The target is a PIN domain protein from Rickettsia, possibly a single domain of a larger protein. The site combines a hydrophobic helical patch with several acidic side chains and neighbouring loops. The binder is a nanobody, and both chains are numbered sequentially. All structures and binding outcomes here are computed, and none comes from an experiment.

Target sequence: MIGIDTNILVRYLTEDDLVQSVKATELIKKYFGQENSIFINNIVICELVWVLEKGYKYSKEQIIMVLKEIFSTVEFSFENQQILWLSILEYETHKTDFLIF

Starting nanobody: QVQLQESGGGLVQAGGSLRLSCAASERTSSINAMGWFRQGPGKEREFAAAINLFRGRTYYADSVKGRFTISRDNDKNTVYLQMNSLKPDDTAVYYCAAARPIRRGGIRDEDAYAYWGQGTQVTVSS

A model of the two together, with the target as the first chain:
Amino acid sequence: MIGIDTNILVRYLTEDDLVQSVKATELIKKYFGQENSIFINNIVICELVWVLEKGYKYSKEQIIMVLKEIFSTVEFSFENQQILWLSILEYETHKTDFLIF
Amino acid sequence: QVQLQESGGGLVQAGGSLRLSCAASERTSSINAMGWFRQGPGKEREFAAAINLFRGRTYYADSVKGRFTISRDNDKNTVYLQMNSLKPDDTAVYYCAAARPIRRGGIRDEDAYAYWGQGTQVTVSS
């Protein structure tokens, strides 16, 4: 099991850097099919939301879809899966900033 | 579900041009990239071009670079493939594809794309 940071996750998702995005993709692909093999902590998830909103101008709807896709990715593991899901649902249903309980 | 509809295929003489279109369903927030793959007679399906929908960065196979241009119309959830200086080797079924926000590979990788159109035939005669 490995932990990934916000930079790796952003490069993988956006493919905005020719060299770094290839490296990020190759790293993550090594763990395809391996359940819970890539750890993403709460700070990384919160930083990702901020980067997508402020840096990439994603709408709230787009950010929610990214978060749900991350949550549903079998290779990803989280600090607390149940709390993360509740936090995503709270973000979806209220006019508030993203916050993990 | 994202549904993809290609149009614009057909028969064209070598040196000619053709423009393919691919319309996605109205839920573009469910995709982060769109691309074109092609399968020629007796060949494996191969990457041709893609566009990342975040910042509009484009990607091309070496075999089409400089001749093909991918572009988008965000208002219509549509991507276009302008194909110029067509060669008989460009004869193929062209498939539109779209990737979910979390891809299962790089933007050039067929396996990264979750949604596929039915394909449109492009035939380039000598």

Each mutant is built on the reference, the best design so far, and compared with it. Replacements are always in the binder.

What do p.Ser29Asp, p.Ile102Val and p.Ile107Leu do together? Ser29 hydrogen-bonds to target Glu61, Ile102 packs against target Leu13, Glu69 and Ile70, and Ile107 contacts target Glu15.

Result: The mutant is inferior by the score and has no reliable pose. Aspartate may repel target Glu61, but no replacement is isolated.

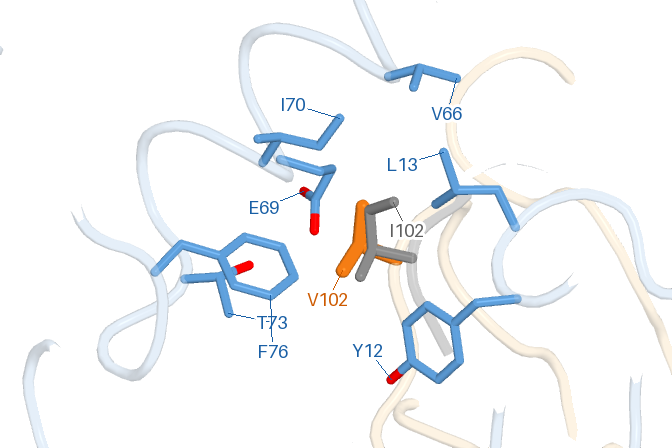
Replacement p.Ile102Val near target Leu13, Glu69 and Ile70, with the old side chain gray, the new one orange and target residues blue. The close-ups each come from a single predicted structure, whose polar contacts are dashed; only those that persist from model to model count as bonds in the text.

How does p.Ser29Ala fare alongside p.Tyr59Phe and p.Asp109Glu? Ser29 lies against target Glu61 and Gln62, Tyr59 hydrogen-bonds to the target's Glu15 backbone, and Asp109 forms a salt bridge with target Lys29.

Result: Superior by the score, this mutant becomes the reference. Ala29 grazes target Met65, Phe59 rests on target Asp17, Glu109 keeps the bridge, and Ile102 gains target Tyr12. With hydrogen bonds lost, the contacts do not readily explain the improvement.

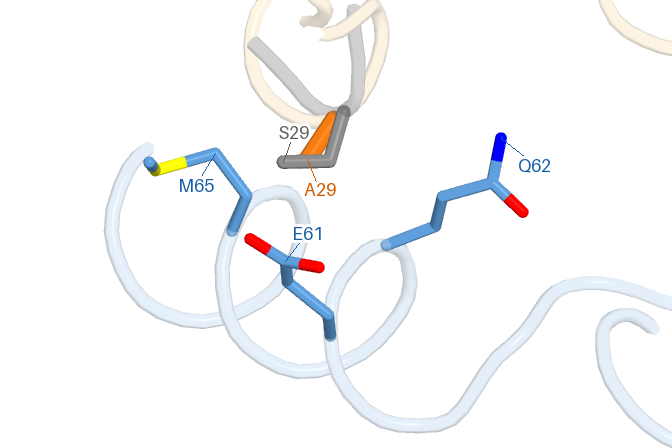
Replacement p.Ser29Ala beside target Glu61, Gln62 and Met65.

What follows from p.Asn52Ile, p.Arg57Val and p.Pro101Ala? Asn52 hydrogen-bonds to the target's Thr14 backbone, Arg57 lies on target Asp16 and Leu18, and Pro101 on target Val66 and Glu69.

Result: By the score it is far inferior, with its placement uncertain. Losing polar groups in CDR2 or proline's rigidity in CDR3 could be responsible.

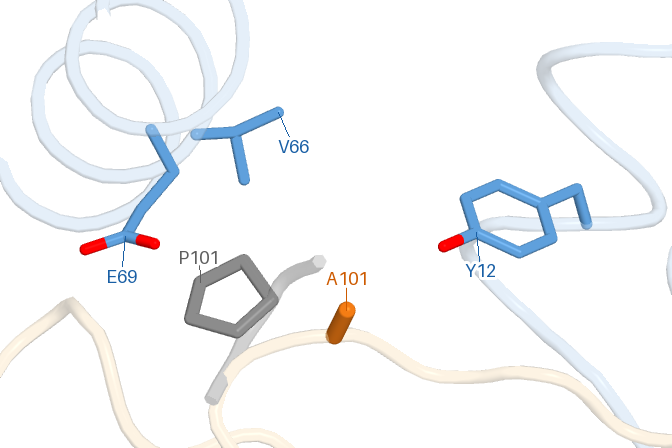
Replacement p.Pro101Ala, overlaid on the reference pose, near target Val66 and Glu69.

What is the effect of p.Ser30Ile, at a CDR1 serine touching target Met65?

Result: The two designs are about level by the score, so the reference stays. Ile30 reaches target Tyr58, Gln62, Met65 and Val66, but Pro101 loses target Val66, perhaps offsetting the added packing.

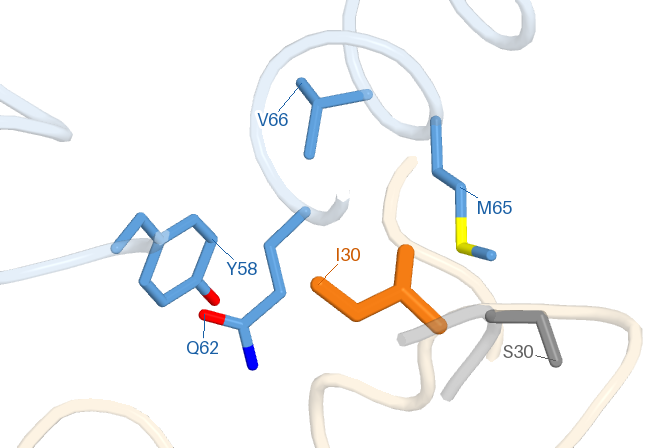
Replacement p.Ser30Ile among target Tyr58, Gln62, Met65 and Val66.

How do p.Phe54Ile, p.Pro101Lys and p.Arg103Asn compare? Phe54 packs against target Tyr58 and Gln62, and Pro101 against target Val66 and Glu69. Arg103 hydrogen-bonds to target Tyr12 and forms a salt bridge with target Glu15.

Result: This combination is far inferior by the score and yields no dependable pose. Asparagine cannot supply the salt bridge, though the other replacements may matter as much.

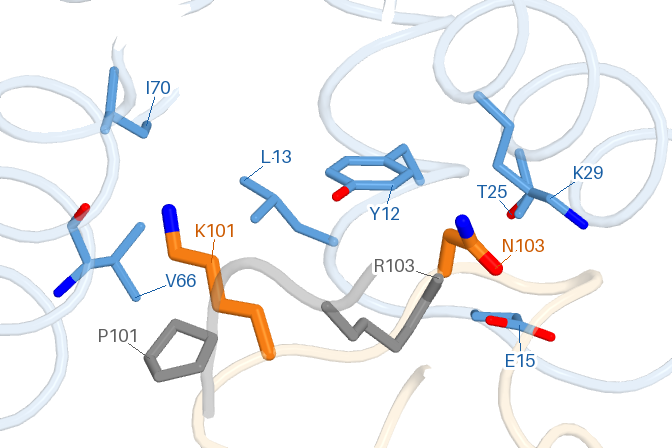
Replacements p.Arg103Asn and p.Pro101Lys, overlaid on the reference pose, near target Tyr12, Glu15 and Val66.

What about p.Phe54Gln, p.Arg103Phe and p.Arg108Thr? Phe54 meets target Tyr58 and Gln62, Arg103 holds target Tyr12 and Glu15, and Arg108 only brushes target Asp17.

Result: The score marks it far inferior, and no convincing complex emerges. Removing both a packing ring and a charge pair is a plausible cause.

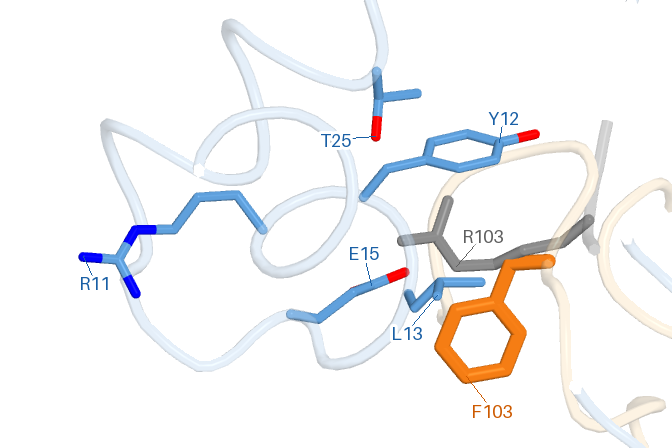
Replacement p.Arg103Phe near target Tyr12, Leu13 and Glu15.

Where do p.Phe54Arg, p.Phe59Gln and p.Arg104Phe lead? Phe54 contacts target Tyr58 and Gln62, and Phe59 target Asp17. Arg104 lies across target Phe32 and pairs with target Glu75.

Result: They give a mutant far inferior by the score, without a trustworthy pose. Arginine offers both a packing surface and a charge at position 104, whereas phenylalanine offers only the first, which may contribute.

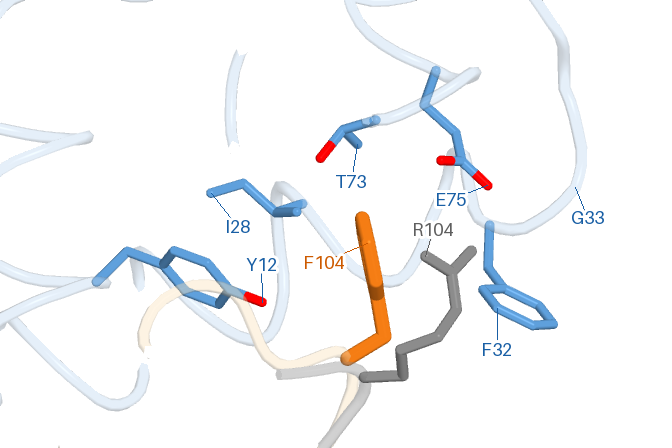
Replacement p.Arg104Phe near target Phe32 and Glu75.

How does the design respond to p.Phe54Tyr, p.Arg100Tyr and p.Arg104Ile? Phe54 sits by target Tyr58 and Gln62, while Arg100 and Arg104 pair with target Glu69 and Glu75, respectively.

Result: It is far inferior by the score, and the pose is unresolved. The partners for two target carboxylates disappear together, so tyrosine at 54 cannot be judged separately.

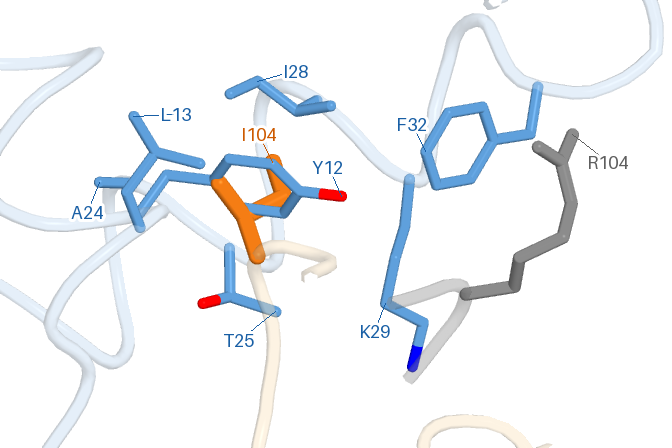
Replacement p.Arg104Ile, overlaid on the reference pose, near target Ile28, Lys29 and Phe32.

What comes of p.Phe59Met, p.Arg103Val and p.Arg108Gln? Phe59 rests on target Asp17, which Arg108 skims, and Arg103 engages target Tyr12 and Glu15.

Result: No firm pose is found for this mutant, which is far inferior by the score. Removing positive charge from an acidic neighbourhood probably hurts.

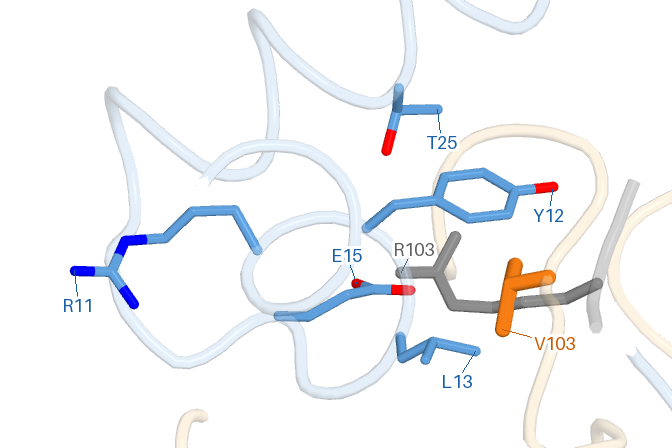
Replacement p.Arg103Val near target Tyr12, Leu13 and Glu15.

What happens in CDR3 with p.Arg103His, p.Gly105Tyr and p.Gly106Val? Arg103 pairs with target Glu15. Both glycines lightly touch target Thr25, with Gly105 also near target Lys29 and Gly106 near target Glu15.

Result: The outcome is far inferior by the score, with no credible placement. Histidine is shorter and mostly uncharged, and the bulky replacements may crowd the loop.

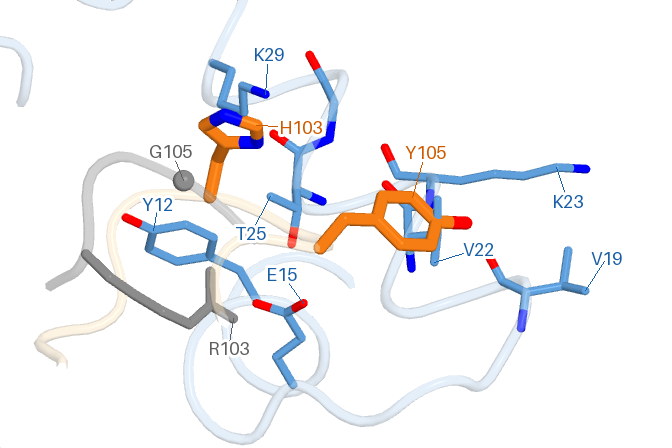
Replacements p.Arg103His and p.Gly105Tyr, overlaid on the reference pose, near target Glu15, Thr25 and Lys29.

How do p.Phe59Tyr, p.Ile102Val and p.Gly106Ser perform? Phe59 touches target Asp17, Ile102 packs against target Tyr12, Glu69 and Ile70, and Gly106 grazes target Glu15 and Thr25.

Result: The mutant is far superior by the score and takes over as the reference. Tyr59 regains the target's Glu15 backbone, Ser106 hydrogen-bonds to that same residue, and Val102 nestles against target Leu13, Val66 and Glu69. Gly105 gains a backbone hydrogen bond to target Tyr12, while Asn52 loses its bond to target Thr14. The new hydroxyls plausibly help, though credit cannot be divided. Valine's presence here also suggests that the other replacements troubled the first mutant.

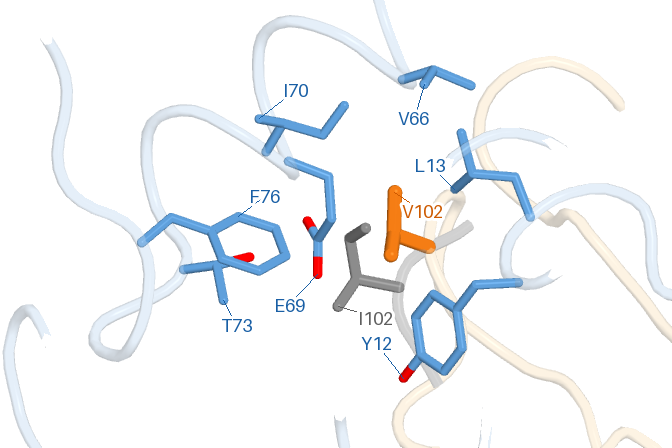
Replacement p.Ile102Val among target Tyr12, Leu13, Val66 and Glu69.

What do p.Ala29Pro, p.Arg57Ser and p.Pro101Thr bring? Ala29 contacts target Glu61 and Gln62, Arg57 hydrogen-bonds to the target's Asp16 backbone, and Pro101 lies on target Met65 and Glu69.

Result: Far inferior by the score, it lacks a settled pose. Adding one proline and removing another may reshape two loops.

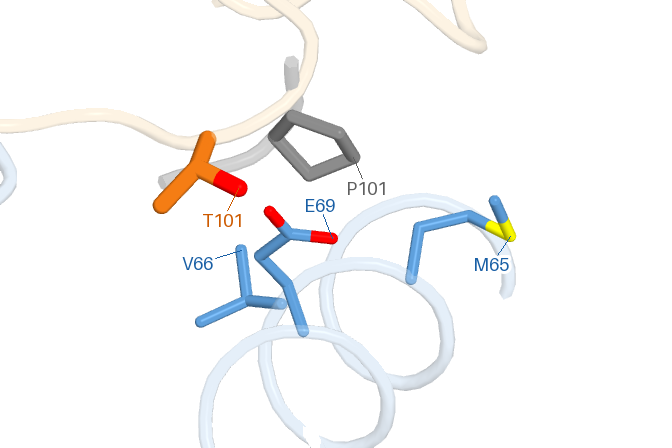
Replacement p.Pro101Thr, overlaid on the reference pose, near target Met65, Val66 and Glu69.

What does p.Ser106Pro do on its own, where serine hydrogen-bonds to target Glu15?

Result: By the score, the mutant is far inferior. Pro106 rests on target Thr25, and hydrogen bonds from Arg103 and Gly105 to target Tyr12 are lost. Proline has no donor for target Glu15 and probably distorts the surrounding backbone.

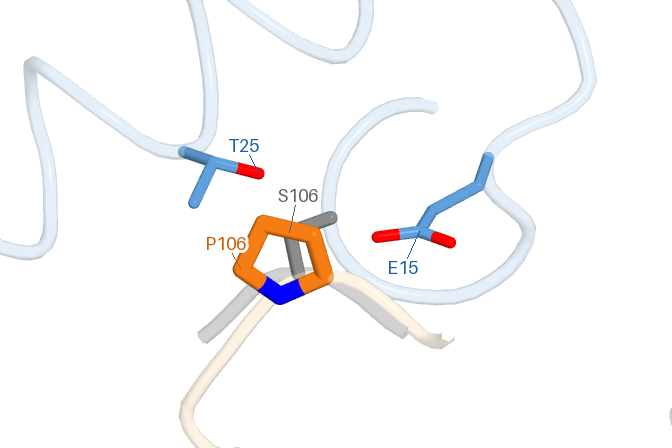
Replacement p.Ser106Pro near target Glu15 and Thr25.

How does p.Arg55Ser turn out, given that this CDR2 arginine packs against target Tyr56 and Tyr58?

Result: It is superior by the score and is adopted as the reference. Ser55 makes no lasting target contact, and Arg57 loses its hydrogen bond to target Asp16. The contacts leave this gain unexplained.

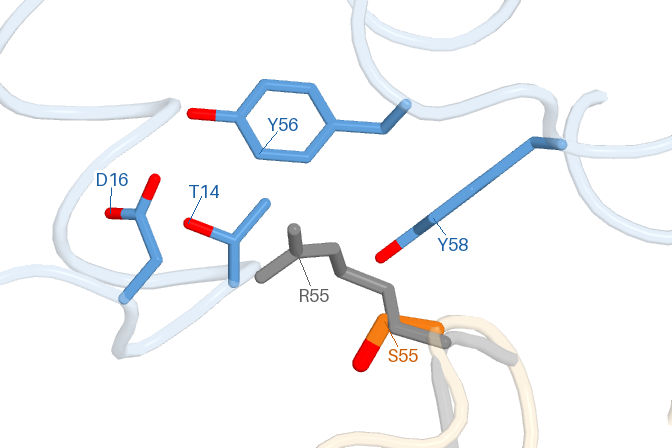
Replacement p.Arg55Ser near target Tyr56 and Tyr58.

What results from p.Ser30Arg, p.Pro101Lys and p.Gly105Glu? Ser30 skims target Met65, Pro101 packs against target Met65 and Glu69, and Gly105's backbone hydrogen-bonds to target Tyr12.

Result: The pose is indeterminate and the mutant far inferior by the score. Long, charged side chains may fit poorly where compact residues approach the target.

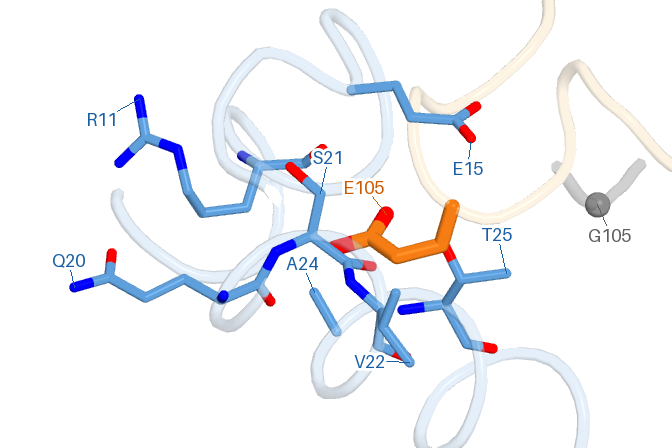
Replacement p.Gly105Glu, overlaid on the reference pose, near target Glu15, Ser21 and Thr25.

How do p.Tyr59Glu, p.Arg100His and p.Ser106Arg act together? Tyr59 hydrogen-bonds to the target backbone at Thr14 and Glu15, Arg100 pairs with target Glu69, and Ser106 bonds to target Glu15.

Result: The score puts this mutant far below the reference. The binder shifts, Glu59 brings negative charge close to target Glu15, His100 touches target Glu69 without a salt bridge, and Arg106 lies on target Thr25. Arg27 also loses its bridge to target Glu61. Repulsion and lost polar contacts probably combine.

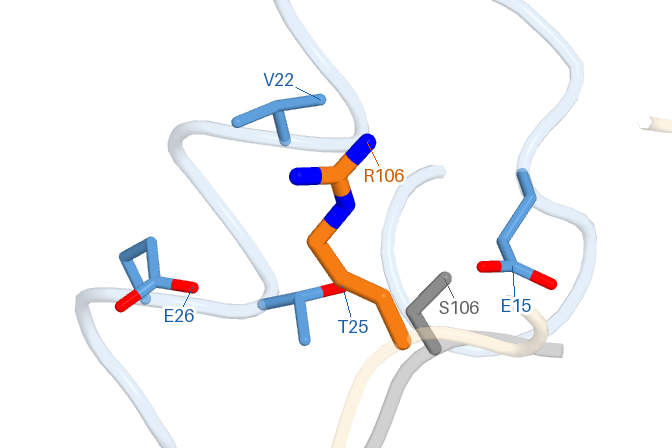
Replacement p.Ser106Arg near target Glu15, Thr25 and Glu26.

What is the outcome of p.Phe54Leu, where the ring packs against target Tyr58, Gln62 and Val66?

Result: This single replacement is far inferior by the score. Leu54 keeps target Tyr58 but otherwise turns to target Leu13, Thr14 and Leu52, and Val102 loses target Val66. New hydrogen bonds from Asn32 and Asn52 to the target backbone do not compensate. Hydrophobicity alone seems insufficient, so the ring's size and shape probably matter.

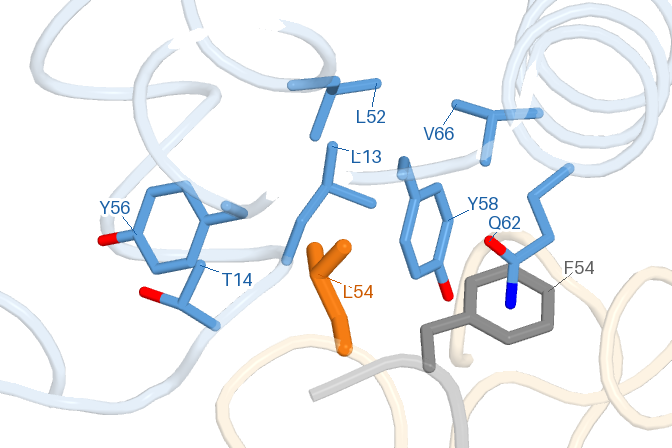
Replacement p.Phe54Leu among target Leu13, Thr14, Leu52 and Tyr58.

What does p.Arg100Tyr do alone, where arginine packs against target Glu69 and forms a salt bridge with it?

Result: The mutant is inferior by the score. Tyr100 retains the packing without the charge pair, and Arg27 and Ala29 lose target Glu61. The positive charge likely helps seat the binder along this helix.

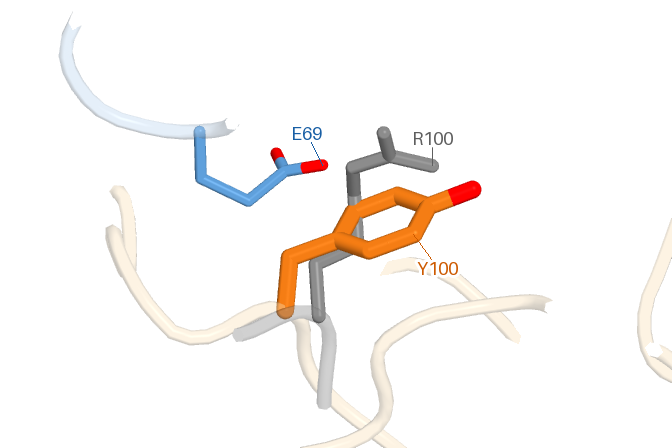
Replacement p.Arg100Tyr beside target Glu69.

The best design overall is the reference obtained with p.Arg55Ser, which also carries p.Ser29Ala, p.Ile102Val, p.Gly106Ser and p.Asp109Glu, with Tyr59 restored. It is far superior to the start by the score, and its interface is predicted with confidence.

Final nanobody: QVQLQESGGGLVQAGGSLRLSCAASERTASINAMGWFRQGPGKEREFAAAINLFSGRTYYADSVKGRFTISRDNDKNTVYLQMNSLKPDDTAVYYCAAARPVRRGSIREEDAYAYWGQGTQVTVSS

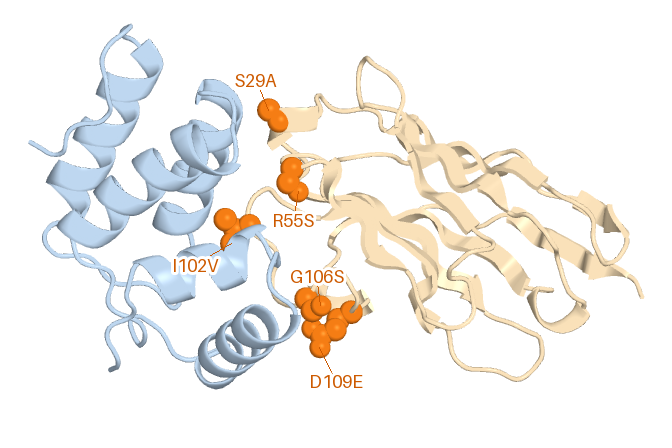
The whole final complex, with the target pale blue, the binder pale orange and side chains that differ from the start as orange spheres.

For this target, the predictions favor a packed core surrounded by complementary charges. Binder Phe54 and Val102 cover the patch around target Leu13, Tyr58 and Val66, with Pro101 alongside. Binder arginines 27, 100, 103 and 104 pair with target Glu61, Glu69, Glu15 and Glu75, respectively, and Glu109 meets target Lys29. Hydroxyls on binder Tyr59 and Ser106 suit target Glu15, while Gly105 bonds to target Tyr12. Position 55 does better as serine than arginine, and extra bulk at 30 brings no clear benefit.

Single replacements argue against leucine at 54, tyrosine at 100 and proline at 106. Less certainly, since the evidence comes from combinations, the predictions disfavor replacing Pro101, Arg103 or Arg104, enlarging Gly105, and putting acidic side chains beside the target's glutamates.